Biochemist: A leucine on one of the target's helices lies in the middle of this site, ringed by hydrophobic side chains from the binder. The target is the UPF0102 protein CAY53_06025 from Desulfobulbus oralis: MKKPDSRAAGRAGEAAAVRYLQAKGYKILARNFYRAFAEVDIIAQDRDTLVFVEVKARSSARYGSPAEAVTAAKRLRLSKIALEYMMQAGLEQCPARFDVIAVQLDHEGHAMHLEQIENAFETAI

The starting design is a 71-residue helical minibinder: SEEEEDREFLRRLLGVDPEFLERMLDFFARSPRAMRRYLRFLRFALEDRGPEVFERVERAFERLVREARRQ

The predicted pose of the binder on its target:
């Protein structure tokens, strides 16, 4: 009996999230942006707003909610790297937010369901 | 000095080096809105540390950014 490969599930979830955002008209600016000891999965632009996205992928909807909260420690790391991106890009006046995209994958790794939670930093689940 | 103590506190708390902190201060000096937004994020990111920690962060940034604007 084979367990799903968590790295493959993560890649599939990220790819599904990118396609979802593009279909909504977002411009993808970066994927897997990292500095020091932290990473942001997707950096995108929704009109005039910069959107930093954490993707949470699960291989079965039956075993849990994909909309689980981002921990306080993770929020701190993500806020620092998001700020670093904005400073390097000279985006002083750009509005910004942090979103979570929860992706439920089937046994073959295809996206069954996708939920975008806007401003996830400011509204803990 | 109070400013040196504020800088050391923020560097330790945020895990940033001195050069990065100075770039943050310059960035916030140019955009008070960006500073207010970042402080709002930090309130949630530091909620497990208690309200006194965030209050010190807020005071430190406000003081240091005021100093940066004078330059």
């Amino acid at each position: 009996m084979k367990k799903p490969d968590s790295r493959a599930a993560g890649r599939a979830g990220e790819a599904a999230a990118v396609r979802y955002l593009q279909a909504k008209g977002y411009k993808i600016l970066a994927r897997n942006f990292y500095r020091a000891f932290a990473e942001v999965d997707i950096i995108a632009q929704d009109r005039d707003t910069l959107v930093f996205v954490e993707v949470k992928a699960r291989s079965s909807a039956r075993y849990g909610s994909p909309a689980e909260a981002v921990t306080a420690a993770k929020r701190l790391r993500l806020s620092k790297i998001a700020l670093e991106y904005m400073m390097q890009a000279g985006l002083e006046q750009c509005p910004a937010r942090f979103d979570v995209i929860a992706v439920q994958l089937d046994h073959e790794g295809h996206a069954m369901h996708l939920e975008q939670i806007e401003n996830a930093f400011e509204t803990a689940i | 000095s109070e400013e040196e103590e504020d800088r050391e506190f923020l560097r330790r708390l945020l895990g940033v080096d001195p050069e990065f902190l100075e770039r943050m201060l310059d960035f916030f000096a140019r955009s008070p809105r960006a500073m207010r937004r970042y402080l709002r994020f930090l309130r949630f990111a530091l909620e497990d540390r208690g309200p006194e920690v965030f209050e010190r962060v807020e005071r430190a940034f406000e003081r240091l950014v005021r100093e940066a604007r004078r330059q």

How do they meet?

Structural biologist: Every structure and outcome here is computed, and none is measured. That leucine is the target's L83. The binder's second helix covers it and neighbouring M87, while the third reaches from the target's R75 and S79 to its E122.

Biochemist: What does F27->H + Y38->K do to the binder?

Structural biologist: F27 rests on the target's L83, M86, M87 and E92, and Y38 on its S79 and L83. The variant scores far below the starting design, and no reliable complex emerges. Polar groups probably suit this greasy patch poorly, though either replacement could be responsible.

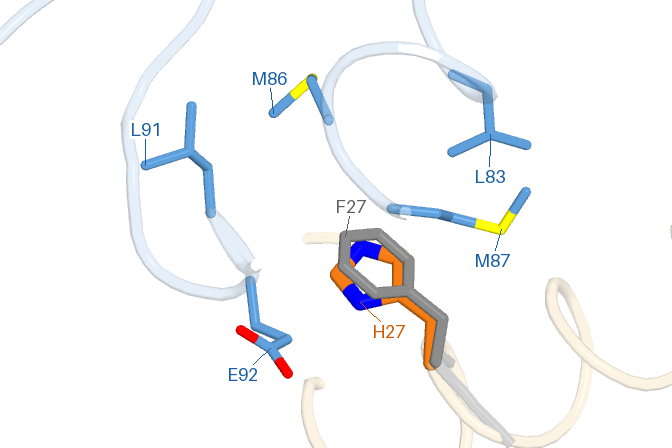
F27->H laid onto the earlier pose near the target's L83, M86, M87, L91 and E92, with the old side chain gray, the new orange and target residues blue. In every panel, a dashed line is a polar contact in that particular model; only those that persist from model to model count as bonds in the text.

Biochemist: And Y38->F + F44->T?

Structural biologist: Y38 has the contacts just described. F44 lies against the target's F121 and E122, and its backbone hydrogen-bonds to the target's R75. This pair scores above the start and becomes the current lead. F38 keeps the tyrosine's contacts, T44 keeps the backbone bond but gives up the packing, and the binder's F20 gains the target's F37. Shedding a hydroxyl beside a leucine may help, but neither replacement is tested alone.

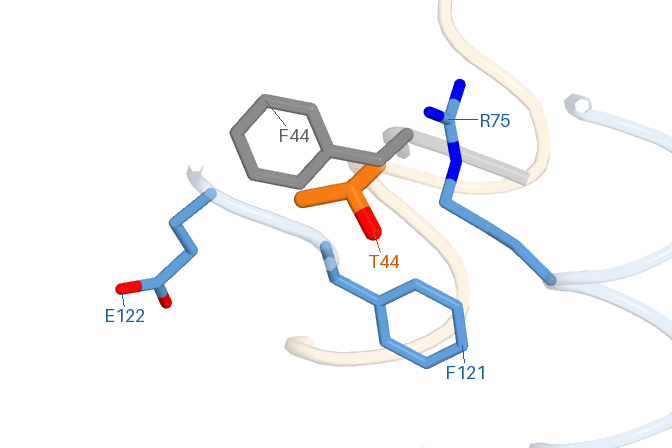
F44->T with the target's R75, F121 and E122.

Biochemist: What about F27->G?

Structural biologist: That removes the ring lying across the target's L83, M86, M87 and E92. It scores far below the current lead, without a dependable pose. Glycine presumably leaves the patch bare, and it also tends to loosen helices.

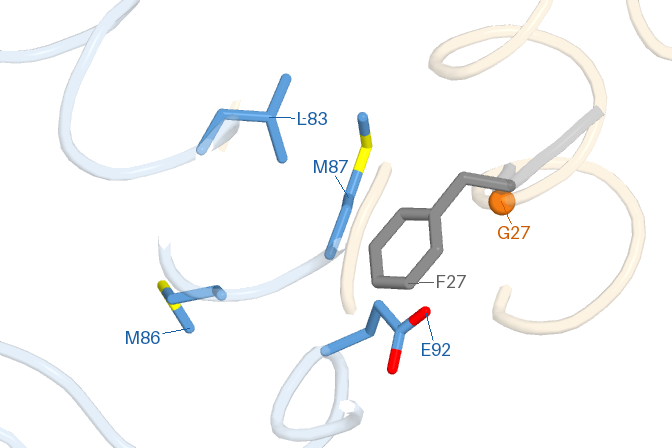
F27->G with the target's L83, M86, M87 and E92.

Biochemist: Suppose it comes as F27->G + F28->L?

Structural biologist: F28 is another ring on the target's L83, next to F27. Again the variant scores far below the current lead and its placement is uncertain. The glycine does that much alone, so this says little about leucine at 28.

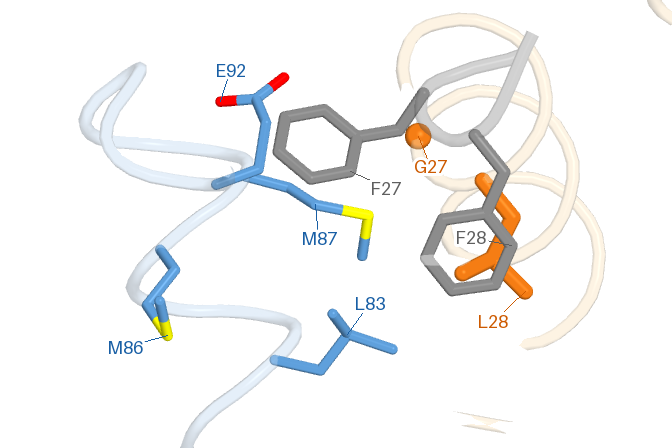
F27->G + F28->L with the target's L83, M86, M87 and E92.

Biochemist: How does L13->V + V16->I fare?

Structural biologist: L13, in the first helix, only grazes the target's L76, and V16, in the following loop, leans on its F37. Together the replacements score above the current lead and are carried forward. V13 still grazes L76, while I16 leaves F37 and brushes the target's K80. Such faint contacts don't explain the gain.

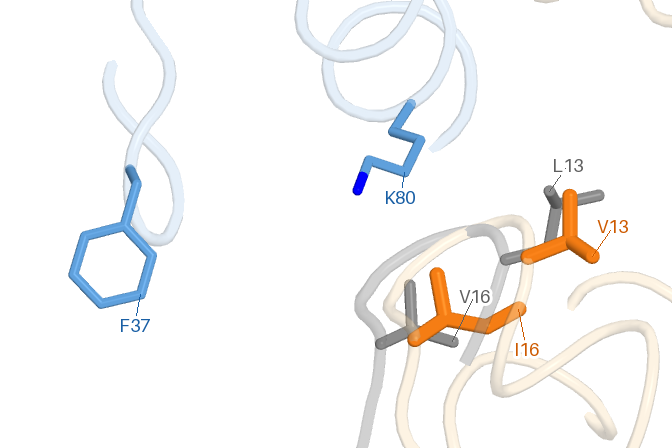
L13->V + V16->I with the target's F37 and K80.

Biochemist: What happens with R33->K + A34->L?

Structural biologist: Both sit early in the third helix, R33 just reaching the target's Q93 and A34 its E92. The result scores below the current lead. K33 has no lasting contact, and L34 presses against E92. A leucine might crowd that charged loop residue, but the two effects can't be separated.

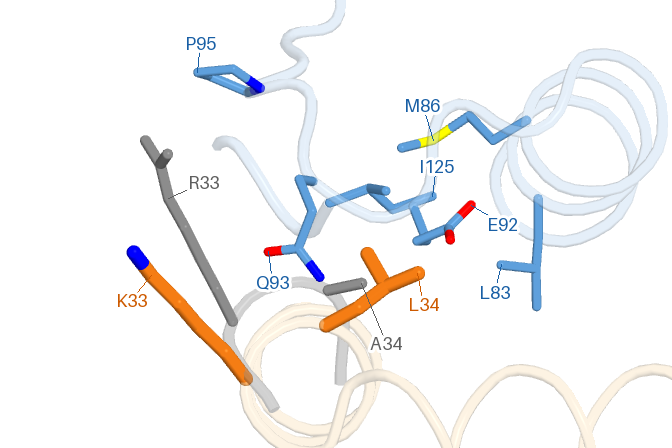
R33->K + A34->L with the target's L83, M86, E92, Q93, P95 and I125.

Biochemist: And F27->V?

Structural biologist: In the current lead, F27 spans the target's L83, M86, M87, L91 and E92. Valine scores below it. V27 holds only M87 and E92, and the binder's R30 and S31 lose their salt bridge and packing, respectively, with E92, although I16 settles onto the target's K80. Valine preserves a pose where glycine doesn't, but seems too short to cover the patch.

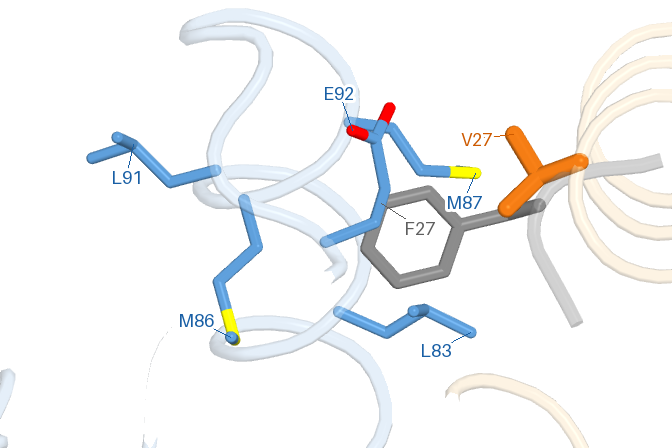
F27->V with the target's L83, M86, M87, L91 and E92.

Biochemist: What does F28->A give?

Structural biologist: F28's partner on the target is L83. With alanine, the design scores far below the current lead. A28 has no stable contact, and the binder's M24, F27 and R30 lose their holds on the target's M87, M86 and E92, respectively. New contacts from the binder's G15 and I16 to the target's K80 don't compensate. The ring probably helps seat the whole second helix.

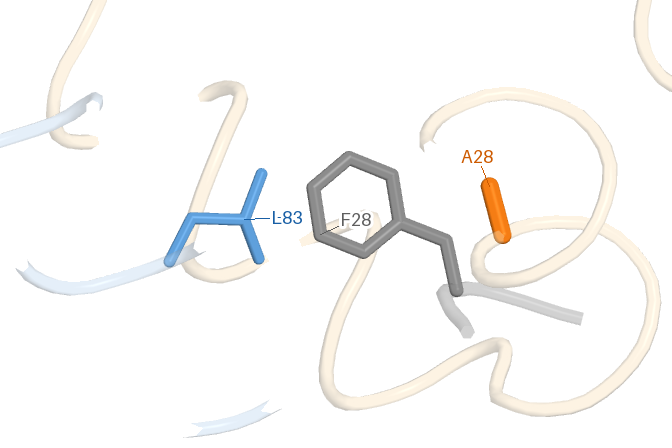
F28->A with the target's L83.

Biochemist: How about R23->L + F28->D?

Structural biologist: R23 forms a salt bridge with the target's E84 and lies along its M87, while F28 covers its L83. This variant scores far below the current lead. L23 meets L83, E84 and M87, but D28 finds no steady partner. The binder's F20 shifts from E84 and M87 to the target's K80, which G15 and I16 also engage, and M24 loses M87. Given the alanine result, the missing ring is the likely cause, though L23 may contribute.

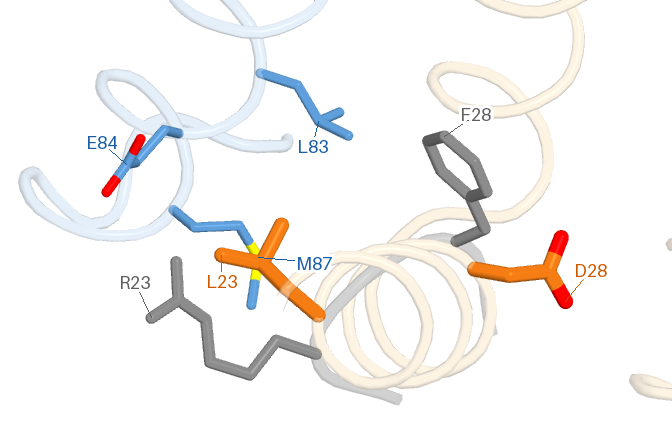
R23->L + F28->D with the target's L83, E84 and M87.

Biochemist: And L14->D + R40->L?

Structural biologist: L14 hydrogen-bonds through its backbone to the target's K80, and R40 pairs with its E122. The combination scores far below the current lead, with no trustworthy pose. Leucine cannot make that salt bridge, and aspartate may disturb the first helix's packing, so either could matter.

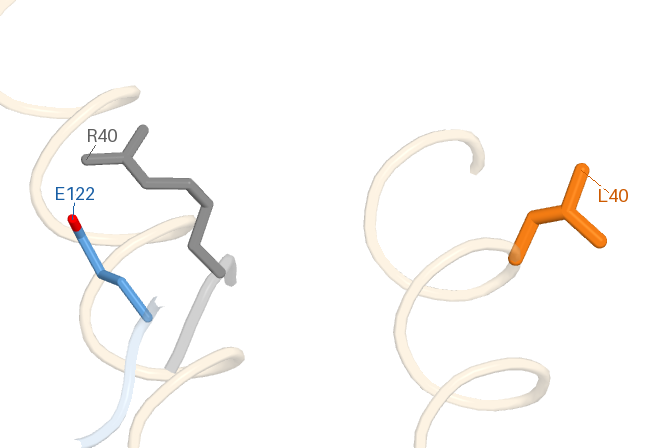
R40->L laid onto the earlier pose beside the target's E122.

Biochemist: What comes of F41->E?

Structural biologist: F41, in the third helix, makes only glancing contact with the target's S79, A96, R97, F98 and E122. Glutamate scores about level with the current lead and isn't kept. E41 hydrogen-bonds to S79 and packs against it and F98, perhaps offsetting the loss of a loosely fitting ring.

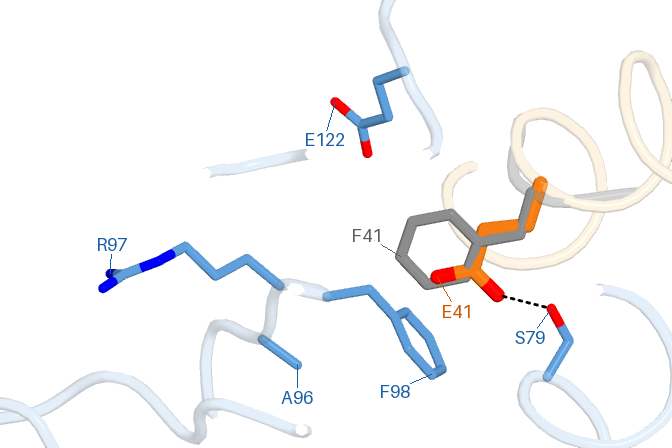
F41->E with the target's S79, A96, R97, F98 and E122.

Biochemist: And F41->W?

Structural biologist: It replaces the same loosely held phenylalanine. Tryptophan scores far above the current lead and takes its place. W41 packs against the target's S79, A82, A96, R97, F98 and E122. The binder's T44 gains a hydrogen bond to the target's R75, while R23 loses its bridge to E84. The larger indole appears to fill a hollow between the target's helix and strand that phenylalanine only skims.

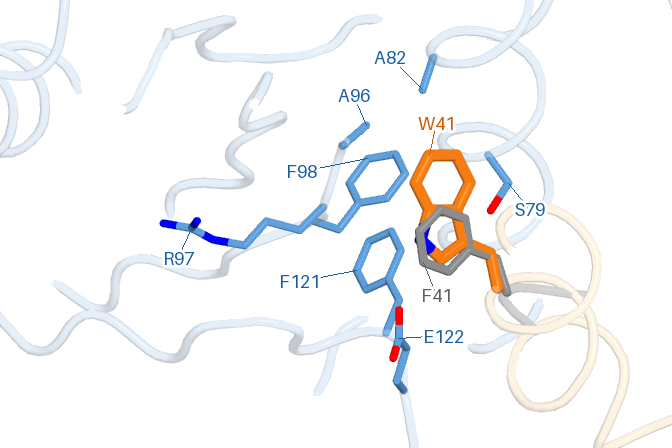
F41->W with the target's S79, A82, A96, R97, F98, F121 and E122.

Biochemist: What about M24->A + R66->E?

Structural biologist: M24 lies on the target's L83 and M87, whereas R66, in the fourth helix, makes no regular target contact. The pair scores about the same as the current lead, which stays. A24 hardly reaches those residues, and E66 stays clear of the target. The binder's I16, F20 and R23 pick up the target's K80, L83 and E84, respectively, possibly making up the difference.

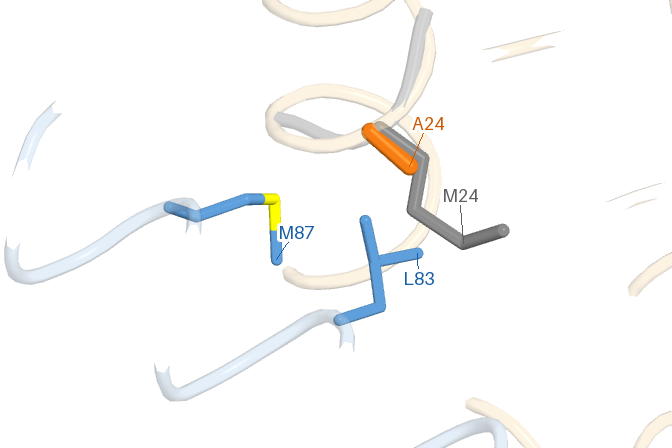
M24->A with the target's L83 and M87.

Biochemist: And M24->A alone?

Structural biologist: Removing just that methionine from the target's L83 and M87 also scores roughly even with the current lead. A24 skims both, F20 again moves onto L83, and the binder's G15 and I16 engage the target's K80, while its E47 loses a salt bridge to the target's R75. Neighbours seem able to cover for M24, and R66->E evidently adds little.

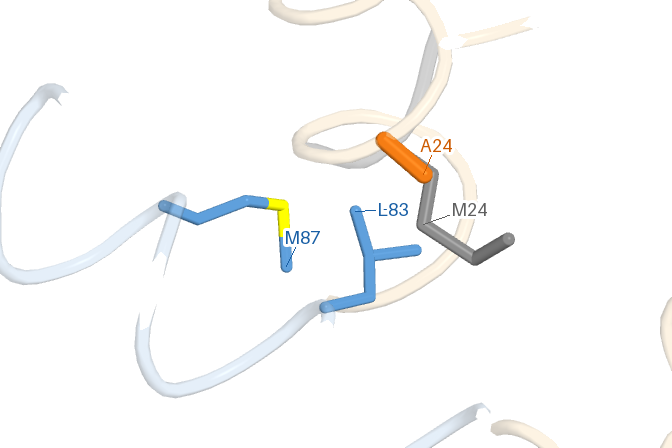
M24->A on its own with the target's L83 and M87.

Biochemist: What does E4->R do?

Structural biologist: E4, near the start of the first helix, has no consistent target contact. Reversing its charge scores on a par with the current lead, so it isn't adopted. R4 also stays out of reach, which probably explains the indifference, although W41 loses its packing on the target's R97.

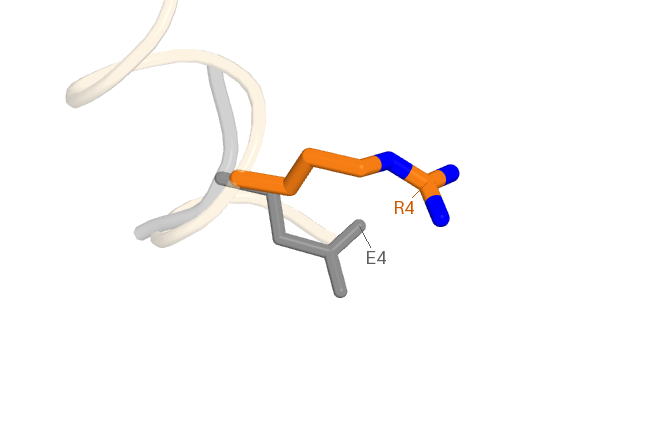
E4->R, with no target residue close enough to draw.

Biochemist: And L46->N?

Structural biologist: L46, in the third helix, lightly touches the target's L76. Asparagine scores below the current lead. N46 loses that touch and W41 loses the target's R97, but the latter also happens harmlessly with E4->R. Asparagine favors helices less than leucine does, so the cost may lie within the binder.

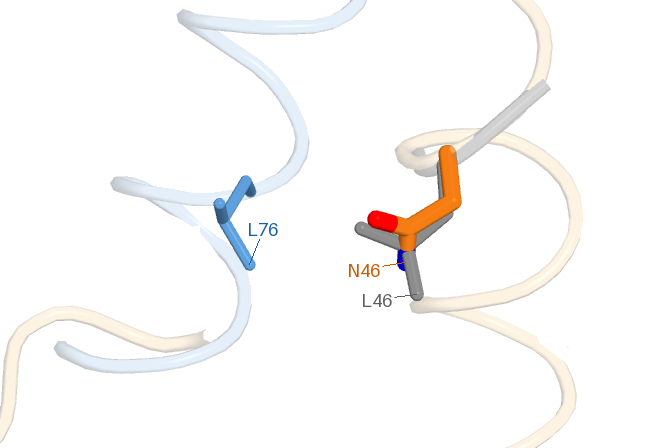
L46->N with the target's L76.

Biochemist: Which design comes out best overall?

Structural biologist: The one carrying L13->V + V16->I + Y38->F + F41->W + F44->T. It scores far above the start, and its interface is predicted with confidence: SEEEEDREFLRRVLGIDPEFLERMLDFFARSPRAMRRFLRWLRTALEDRGPEVFERVERAFERLVREARRQ

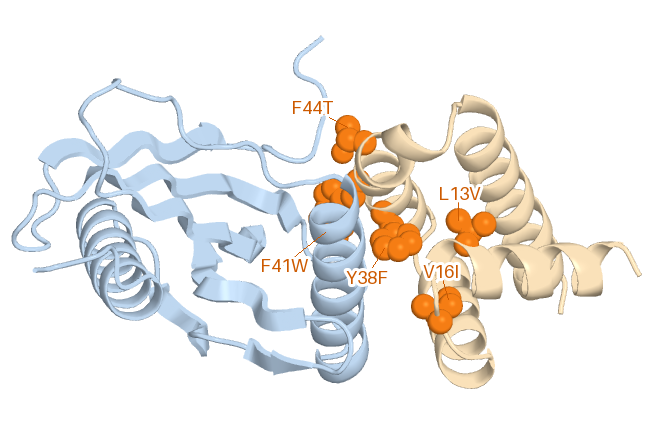
The final complex, target pale blue and binder pale orange, with side chains that differ from the start as orange spheres.

Biochemist: So what does this target want from a binder?

Structural biologist: The predictions favor large aromatic side chains in two places. The binder's F27 and F28, joined by F38, cover the hydrophobic patch around the target's L83, M86 and M87. Tryptophan at binder position 41 fills the space by the target's S79, A82, A96 and F98, and gives the clearest gain from a single replacement.

Polar partners line the rim: the binder's R30 and S31 at the target's E92, R40 at its E122, and T44 and E47 at its R75, though none is tested alone. Binder positions 4, 24 and 66 tolerate the replacements tried. The predictions argue against shrinking F27 or F28, against asparagine at 46 and, less certainly because those replacements come in pairs, against putting charges on the L83 patch or giving up L14 and R40.